# Reading an interface: a minibinder for AmmeMemoRadiSam system protein B

The surface that this binder covers on AmmeMemoRadiSam system protein B is made mostly of loops. One long loop presents histidine, aromatic and basic side chains, with short helical stretches and part of a strand nearby. The binder is a 67-residue miniprotein.

Target sequence (possibly one domain of the protein): MLRPASHAGAWYSSDGGRLRSQLAKFFTAAASTTGPVPGARVLVGPHAGYTYLGPRLAETFAAWDTSKVRRVFVLGPSHHVYFRNKALTSHYALYETPLGPLPVDTEVCAKLCELTLGAFGYMLLAVDEEEHSFEMHAPFIVYRAQQEKVDVKIVPIMVSGLNKALREKIVQELSPYFADEQNAFVVLLDFCHWGRRFGYTEYVPGKDLGECSEYTESVARAPGANKIWQSIEFLDRKAMEIALVGSLAKWDEYIEETGNTICGQKPLAIVLRLLEEAQALKGFNWLGYSQSSQVTRPSELSVSYALGYVVA

Starting binder sequence: MSKKDRKLRTLELELDNSEFKKAIVVIDEDYDVIEMILFMRDLDLILDSEAGEVLHEEIVEEIKKLR

Folding the sequences together gives this model.
């Protein structure tokens, strides 16, 4: 069963020639600064417009060491549905892209769904098709695999409600795959969504995370206080630092303390736990950080983006 | 008993809720909720909403009343 490229023509170009030319420009530019990093098989990237983030996504996928990889686990948030007690995988055999098909590893998907811990189930076909975030990485995976002349299959894993018990079950079932160098992991992650429209206006006036609280003009007028966009960057860079050291406990504490509106923080927590269990963190590298706008008032909004890879 | 051996029913519920429009709920013969998916009215770029957790529990309790 073939998953149509349901978001082509909206989130990215539906014309295969135009899309290939766009990605070729991104990867050509990336090749001047970034090449494969031995052992880099964990990638972290946002799911936003290609015009803005395409150059950074290409740097991330250029760092990807494909030399041993045969399978790509894609862990991402659910933007259209809420569910709990399971992570969901695809029931499709292929993801269609304008650049060619991206096979799903149906045997692995089925095995995860049949495991006794009950941590995995299948997406409804309509839920799979409506979720844009996994599909937005599919052209990059296909393009890079074609460029490197490797055959890969994906295992999409959609995460919604995630308590600690479910997280441990997922980690236990994914650990054998994570230990095998034939598997790469892509974490779909957008950093802070800030502003009244997102329901998140937490603010740090200085350099102490303990000062994080709802924005008020009186606190922000203090001499030397951060502008809002500087506070957002401080919050995000603290999250990035915690991910660098690979500490799940500090990640959980950070999210609880700040409530930072990171839409892939649950998928990332799963990967941090896998890294800890395997004692596998050998190098984490953030390739870039940006904000969609420099917010100066709570009535404005921004989304933050960071991209990188992990040698594991 | 494994999930494979249960007699399961699927309910589709239209919701009068500001954030969620529909629920698909799988229940067993004892009206225990096995699975639930809540469908949002609009795209939610942040799916860490407490509203989904609260509504899930409310639906579980309403289904128990049908037992």
């Amino acid at each position: 069963m073939l998953r149509p490229a349901s978001h082509a023509g909206a989130w990215y170009s539906s014309d295969g020639g135009r899309l290939r030319s766009q990605l070729a420009k991104f990867f050509t530019a990336a090749a001047s600064t970034t090449g494969p990093v031995p052992g880099a098989r964990v990638l972290v990237g946002p799911h936003a417009g290609y015009t803005y983030l395409g150059p950074r996504l290409a740097e991330t996928f250029a760092a990807w060491d494909t030399s041993k990889v045969r399978r790509v686990f894609v862990l991402g948030p659910s933007h259209h549905v809420y569910f709990r007690n399971k992570a969901l995988t695809s029931h499709y055999a292929l993801y269609e892209t304008p650049l060619g098909p991206l096979p799903v590893d149906t045997e692995v998907c089925a095995k995860l769904c049949e495991l006794t811990l009950g941590a995995f189930g299948y997406m409804l076909l309509a839920v799979d098709e409506e979720e844009h975030s996994f599909e937005m990485h599919a052209p990059f995976i296909v393009y890079r695999a074609q460029q490197e002349k490797v055959d890969v299959k994906i295992v999409p894993i959609m995460v919604s409600g995630l308590n600690k018990a479910l997280r441990e079950k997922i980690v236990q079932e994914l650990s054998p795959y994570f230990a095998d160098e034939q598997n790469a992991f892509v974490v779909l992650l957008d950093f802070c969504h800030w502003g009244r429209r997102f329901g998140y206006t937490e603010y740090v006036p200085g350099k102490d995370l303990g000062e994080c609280s709802e924005y008020t003009e009186s606190v922000a007028r203090a001499p030397g206080a951060n502008k809002i966009w500087q506070s957002i960057e401080f919050l995000d860079r603290k999250a990035m630092e915690i991910a660098l050291v690979g500490s799940l406990a500090k990640w959980d504490e950070y999210i609880e303390e700040t409530g930072n509106t990171i839409c892939g923080q649950k998928p990332l927590a799963i990967v941090l736990r896998l890294l800890e269990e395997a004692q596998a963190l050998k190098g984490f590298n953030w390739l870039g950080y940006s904000q969609s706008s420099q917010v100066t008032r709570p009535s404005e909004l921004s989304v933050s983006y960071a991209l990188g890879y992990v040698v594991a | 008993m494994s999930k494979k051996d249960r007699k399961l029913r699927t309910l589709e519920l239209e919701l009068d809720n500001s954030e969620f429009k529909k629920a698909i709920v799988v229940i067993d013969e004892d009206y225990d909720v096995i699975e639930m998916i809540l469908f949002m009215r609009d795209l939610d770029l942040i799916l860490d909403s407490e509203a989904g957790e609260v509504l899930h529990e409310e639906i579980v309790e309403e289904i128990k009343k049908l037992r």

Every structure and every effect on binding described here is a computed estimate, presumably reasonable but never measured.

In the starting model, the binder's third strand ran alongside target H80 to Y82. The following binder loop reached target H193, F198 and T261, and the binder's helix lay against target Y82 and R84. A script chose the edits, and each variant was built from and compared with the best design so far, called the template. Edits always refer to binder residues.

## 1. E35Q/E53P

Binder E35, on the third strand, formed a salt bridge with target K86. Binder E53, in the helix, hydrogen-bonded to and rested against target Y82, and paired with R84.

This variant was predicted to bind far more weakly than the template. It could not be placed reliably on the target, so its contacts were unknown. Both edits removed acids facing basic residues, but their separate costs could not be told apart.

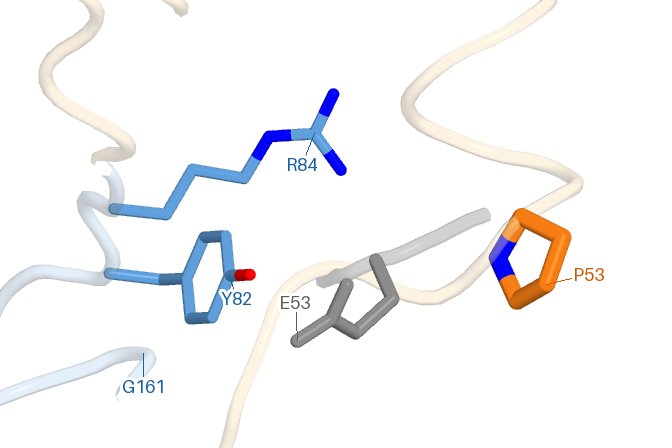
E53P near target Y82 and R84, with the variant laid onto the earlier pose; in close-ups the old side chain is gray, the new one orange and target residues blue. Here and below, any dashes link polar atoms that lie close in one sampled model; some don't hold up in repeat predictions, and the text doesn't count them.

## 2. L38E/L45N

Binder L38 made a backbone hydrogen bond with target Y82 and lay against that residue. Binder L45, in the loop, touched target F198.

With L38E/L45N, the binder likely ranked far below the template. No trustworthy complex emerged. Polar groups are costly to strip of water, so they probably made poor replacements for leucines beside aromatic rings.

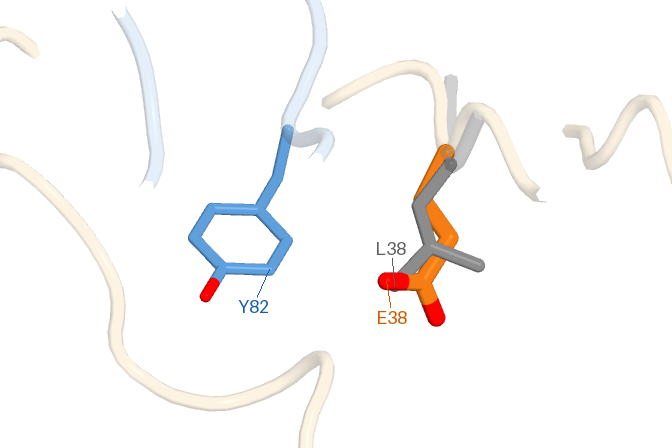
L38E beside target Y82.

## 3. L43P/E53P/I63V

Binder L43 rested on target H79 and H80, while E53 engaged Y82 and R84. Binder I63, in the helix, had no lasting target contact.

Built from the starting design, this variant was predicted to be much the stronger binder, and it became the template. P43 kept the histidine contacts, P53 lay against Y82 without the old polar bonds, and V63 stayed clear of the target. Binder M40 now also reached Y82, and L45 reached R197.

Proline restricts the backbone and offers a compact nonpolar ring, so it may have steadied the binding shape, although no single edit could take the credit. E53P was evidently tolerable here, which cast suspicion on E35Q in variant 1.

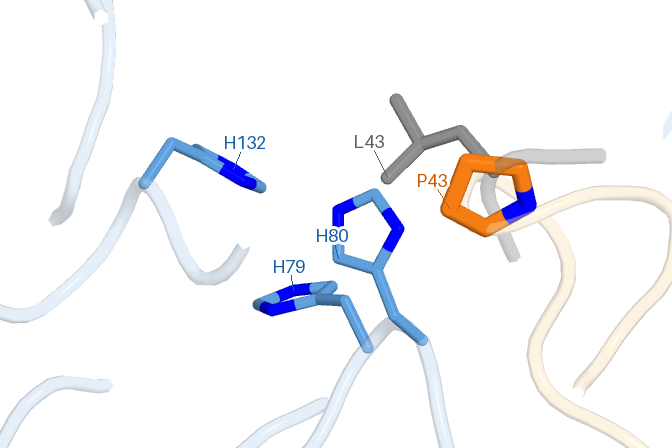
L43P with target H79, H80 and H132.

## 4. F20N/I37L/L38I

Binder F20, in a loop, and L38 both touched target Y82. Binder I37 sat against target V81 and L124.

Predicted affinity worsened greatly with F20N/I37L/L38I, and the binder's position became uncertain. Losing the F20 ring may have uncovered Y82, while the altered branching at 37 and 38 may have spoiled the strand's fit.

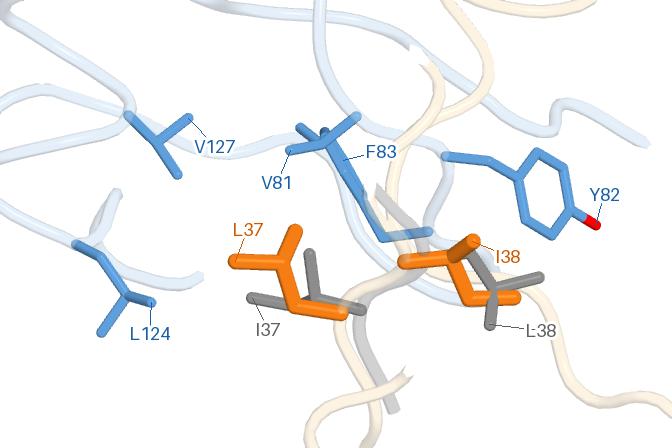
I37L and L38I near target V81, Y82 and L124, with the variant laid onto the earlier pose.

## 5. M40I/H56W

Binder M40 made a backbone hydrogen bond with target H80 and touched H80 and Y82. Binder H56, in the helix, hydrogen-bonded to and lay against target R84.

Once M40I/H56W was introduced, the modelled interaction strengthened, and this variant became the template. I40 kept the backbone bond and lay against H80 and V81. W56 gave up the hydrogen bond but spread across Y82, F83 and R84.

A broad indole suits both aromatic neighbours and the flat end of arginine, and β-branched isoleucine favors strands. Either or both could have contributed.

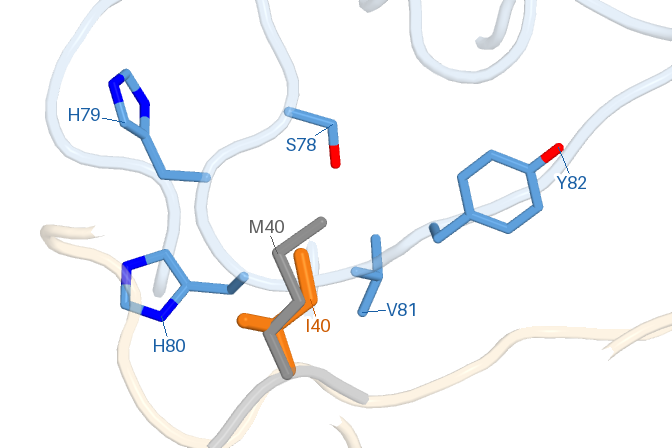
M40I beside target H80, V81 and Y82.

## 6. M36N/I46V/P53S

Binder M36 only grazed target Y82 and F83. In the template, binder I46 lay against target H193, T261 and C263, and P53 against Y82.

This variant's predicted binding fell far short of the template's, and no dependable pose was found. Each edit reduced nonpolar surface, and serine also freed the backbone at 53, so several losses may have added up.

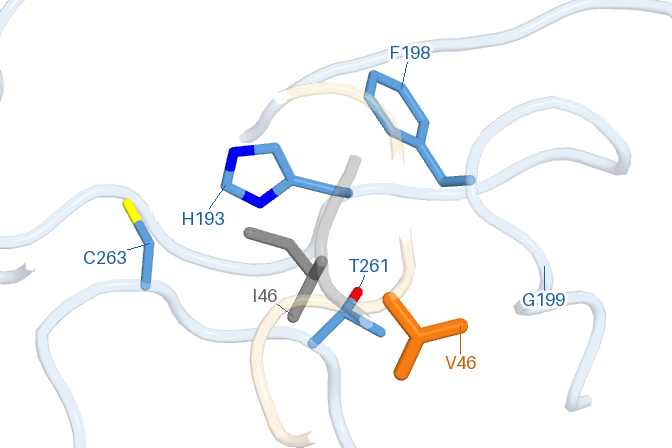
I46V near target H193, T261 and C263.

## 7. D42N/I46H/E61K

Binder D42, in the loop, formed a salt bridge with target R197, and I46 touched H193, T261 and C263. Binder E61, in the helix, made no regular target contact.

This variant was predicted to bind more weakly than the template. Neither N42 nor K61 engaged the target, and H46 traded H193 for I262. Binder D44 gained R197 and F198, and D48 hydrogen-bonded to Q265, but P43 lost H79 and L45 lost R197. The loop apparently settled differently, and its new contacts may not have repaid the lost salt bridge and nonpolar fit.

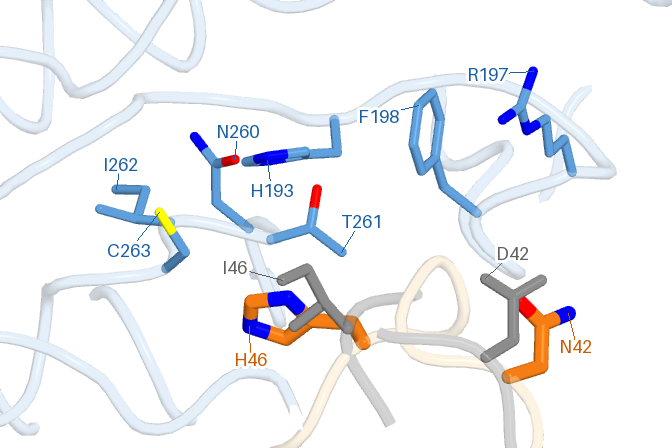
I46H and D42N with target H193, R197, T261 and C263.

## 8. M36W/I37M

Binder M36 lay at the fringe of target Y82 and F83, while I37 touched V81 and L124.

With M36W/I37M, the binder was expected to rank far below the template. W36 reached Y82 and R84, but M37 retained only V81. Binder P53 and W56 both lost Y82, and L45 lost R197. The added indole seemed to compete with the helix for the same tyrosine, so a gain at one position may have cost more elsewhere.

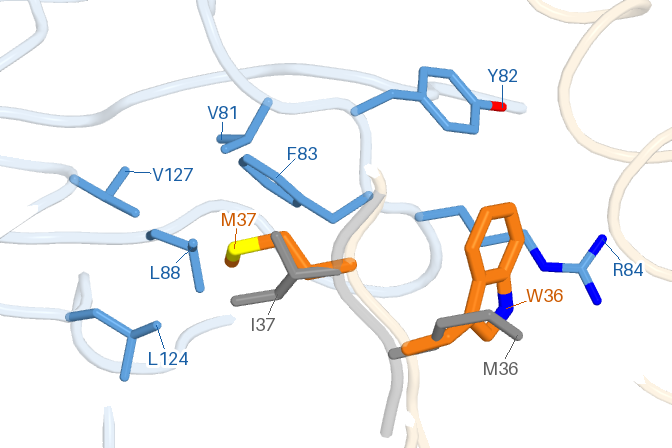
I37M and M36W among target V81, Y82, R84 and L124.

## 9. D42A/G52F/W56K

Binder D42 paired with target R197, G52 in the helix just brushed Y82, and W56 covered Y82, F83 and R84.

Toward the target, this variant was predicted to be by far the weaker binder. The model could not settle on a placement. Plausible causes included the missing salt bridge, crowding where glycine had left room, and a positive lysine replacing the indole beside R84.

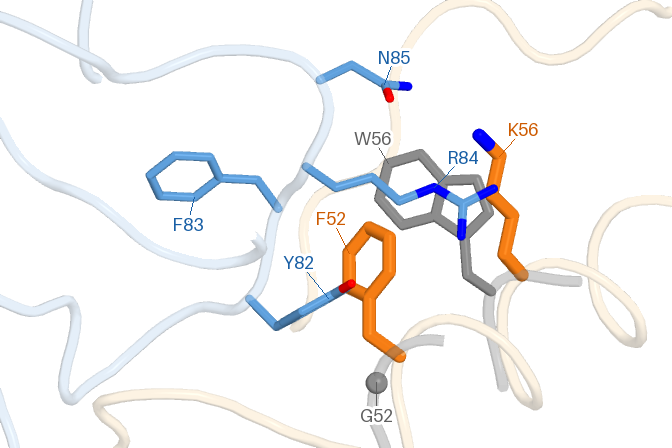
W56K and G52F near target Y82, F83 and R84, with the variant laid onto the earlier pose.

## 10. E35K/E57G

Binder E35 formed a salt bridge with target K86, and binder E57, in the helix, formed one with R84.

Computed affinity dropped sharply with E35K/E57G, leaving no credible bound arrangement. Lysine at 35 would be expected to repel K86, while glycine at 57 removed an acid and probably loosened the helix.

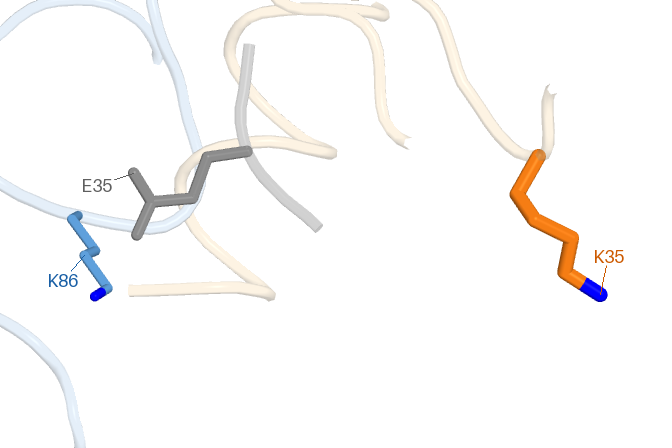
E35K near target K86, with the variant laid onto the earlier pose.

## 11. L38I/L55M/W56H

Binder L38 held target Y82 through backbone and side chain, and W56 spanned Y82 to R84. Binder L55, in the helix, had no persistent target contact.

Once these edits were introduced, the predicted interaction weakened greatly, and the pose was unreliable. Histidine covers less surface than tryptophan, but earlier designs had been placed well with H56. That suggested a contribution from L38I, L55M or the combination.

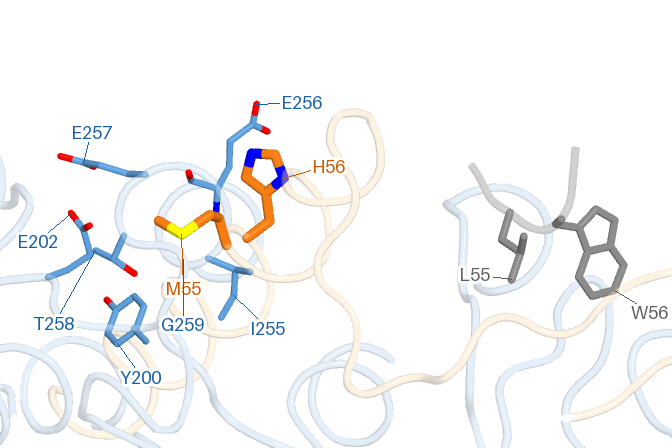
W56H and L55M, with the variant laid onto the earlier pose and target Y200, E202 and I255 to G259 drawn.

## 12. L38I/P53E/W56Y

Binder L38, P53 and W56 all touched target Y82, and W56 also reached F83 and R84.

This variant underperformed the template in predicted binding. I38 preserved both the backbone bond and the contact with Y82, so isoleucine there did not necessarily break the strand pairing. E53 made a backbone-mediated hydrogen bond with Y82, and Y56 kept Y82 and R84 but missed F83. Binder F20 lost Y82, and L45 lost R197. Thinner nonpolar cover over the target's aromatic pair was a likely cause.

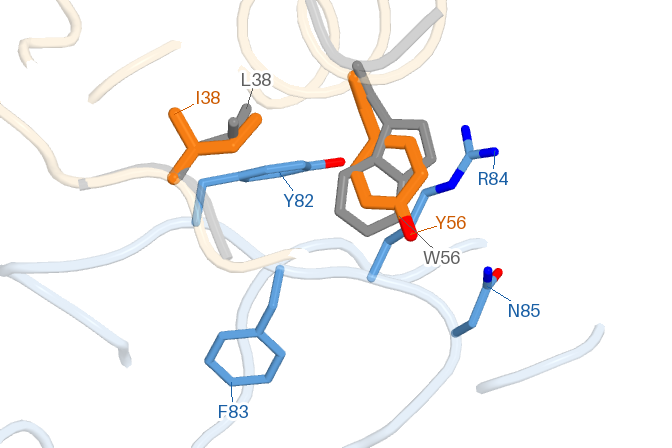
W56Y and L38I with target Y82, F83 and R84.

## 13. E35S/I37Q/P53I

Binder E35 paired with target K86, I37 lay against V81 and L124, and P53 rested on Y82.

The model had this variant binding more weakly than the template. S35 no longer engaged the target, and I53 touched R84 instead of Y82. Q37 kept its neighbours, and binder I24 gained L124. The lost salt bridge probably mattered, and an amide may have suited the nonpolar patch poorly even while touching it.

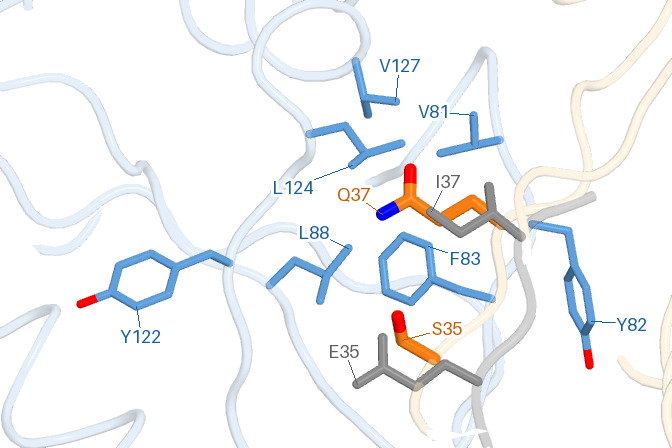
I37Q and E35S near target V81 and L124.

## 14. M36L/F39V/E57H

Binder M36 skimmed target Y82 and F83. Binder F39, on the third strand, lay against V81 and V127, and E57 paired with R84.

With M36L/F39V/E57H, the binder likely ranked below the template. L36 remained peripheral, V39 made only glancing contact with H80 and V81, and H57 did not hold R84. Binder I37 shifted from L124 to F83, and E35 lost K86. Valine appeared too short to replace the phenyl ring, and the lost salt bridges probably added to the cost.

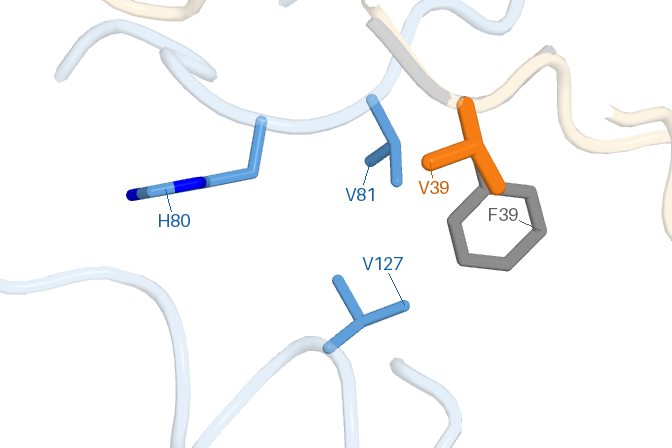
F39V with target H80, V81 and V127.

## 15. L38A/I40W

Binder L38 and I40 made backbone hydrogen bonds with target Y82 and H80, respectively. L38 also lay against Y82, and I40 against H80 and V81.

This variant was computed to be a much weaker binder than the template. Both backbone bonds survived, but A38 no longer covered Y82. Binder W40 and M36 reached that tyrosine, while W56 lost it, P43 lost H79 and I46 lost C263. Strand pairing alone was apparently insufficient once the side chains around it fitted differently.

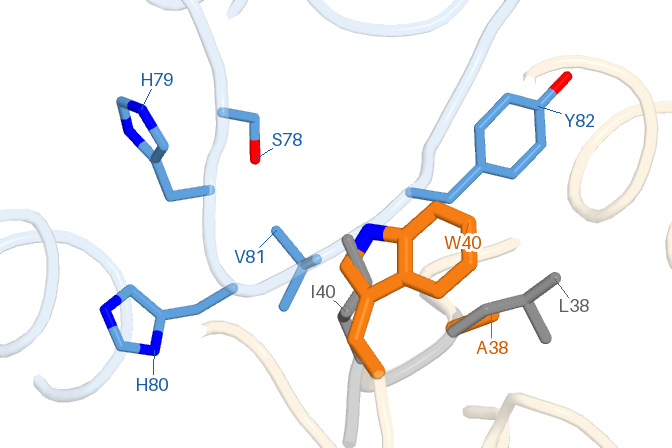
I40W and L38A along target H80, V81 and Y82.

## 16. F20V/L45V

Binder F20 touched target Y82, and L45 lay against R197 and F198.

Predicted affinity worsened with F20V/L45V. V20 fell out of contact, V45 only brushed R197, and binder P53 lost Y82. Both replacements were nonpolar, which suggested that reach mattered as well as hydrophobicity.

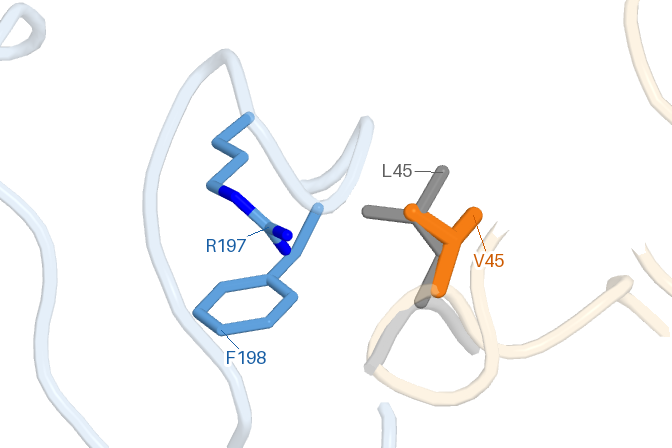
L45V beside target R197 and F198.

## 17. I37W/I46H/P53L

Binder I37 touched target V81 and L124, I46 touched H193, T261 and C263, and P53 touched Y82.

Once I37W/I46H/P53L was introduced, the modelled interaction weakened greatly. W37 exchanged V81 for F83, H46 retained only T261, and L53 moved to R84. Binder I24 gained L124, but L45 lost R197 and E57 lost its salt bridge. The bulkier residues may have displaced the strand and helix, while histidine again seemed a poor substitute at 46.

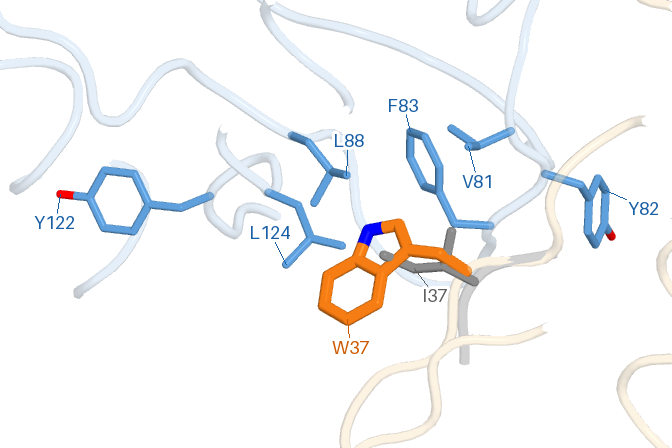
I37W among target V81, F83 and L124.

## What this target wants from a binder

The best design was variant 5, which carried M40I/L43P/E53P/H56W/I63V. It was predicted to bind far better than the start, with a confidently modelled interface.

Final binder sequence: MSKKDRKLRTLELELDNSEFKKAIVVIDEDYDVIEMILFIRDPDLILDSEAGPVLWEEIVEEVKKLR

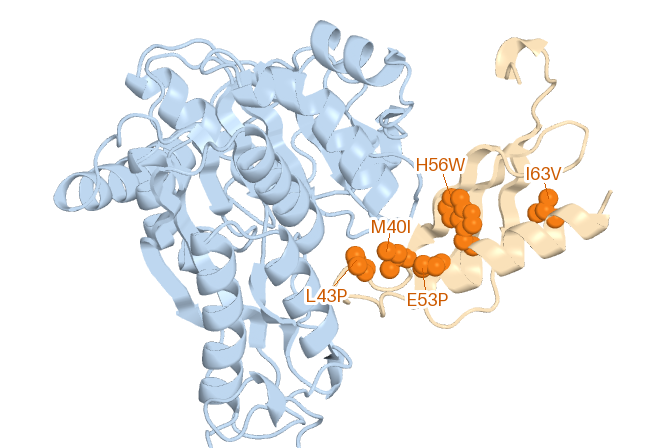
The whole final complex, with the target pale blue, the binder pale orange and side chains that differ from the start as orange spheres.

Because edits always came in groups, preferences at single positions remain inferences. The predictions favored a binder strand paired through its backbone at 38 and 40 with target Y82 and H80. Along that strand they favored well-fitted nonpolar side chains: I37 against target V81 and L124, F39 against V81 and V127, and I40 against H80 and V81. Target Y82 was the hub, surrounded by binder F20, L38, P53 and W56, whose broad ring also covered F83 and R84.

In the binder's loop, the predictions favored compact P43 against the target histidines, L45 reaching R197 and F198, and I46 against H193, T261 and C263. They also favored acids at binder 35, 42 and 57, opposite target K86, R197 and R84.

The models disfavored variants that removed those acids, shortened the nonpolar contacts or made them polar, or put tryptophan at 36, 37 or 40. Added bulk was favored only where it extended the interface while leaving its neighbours' main contacts in place.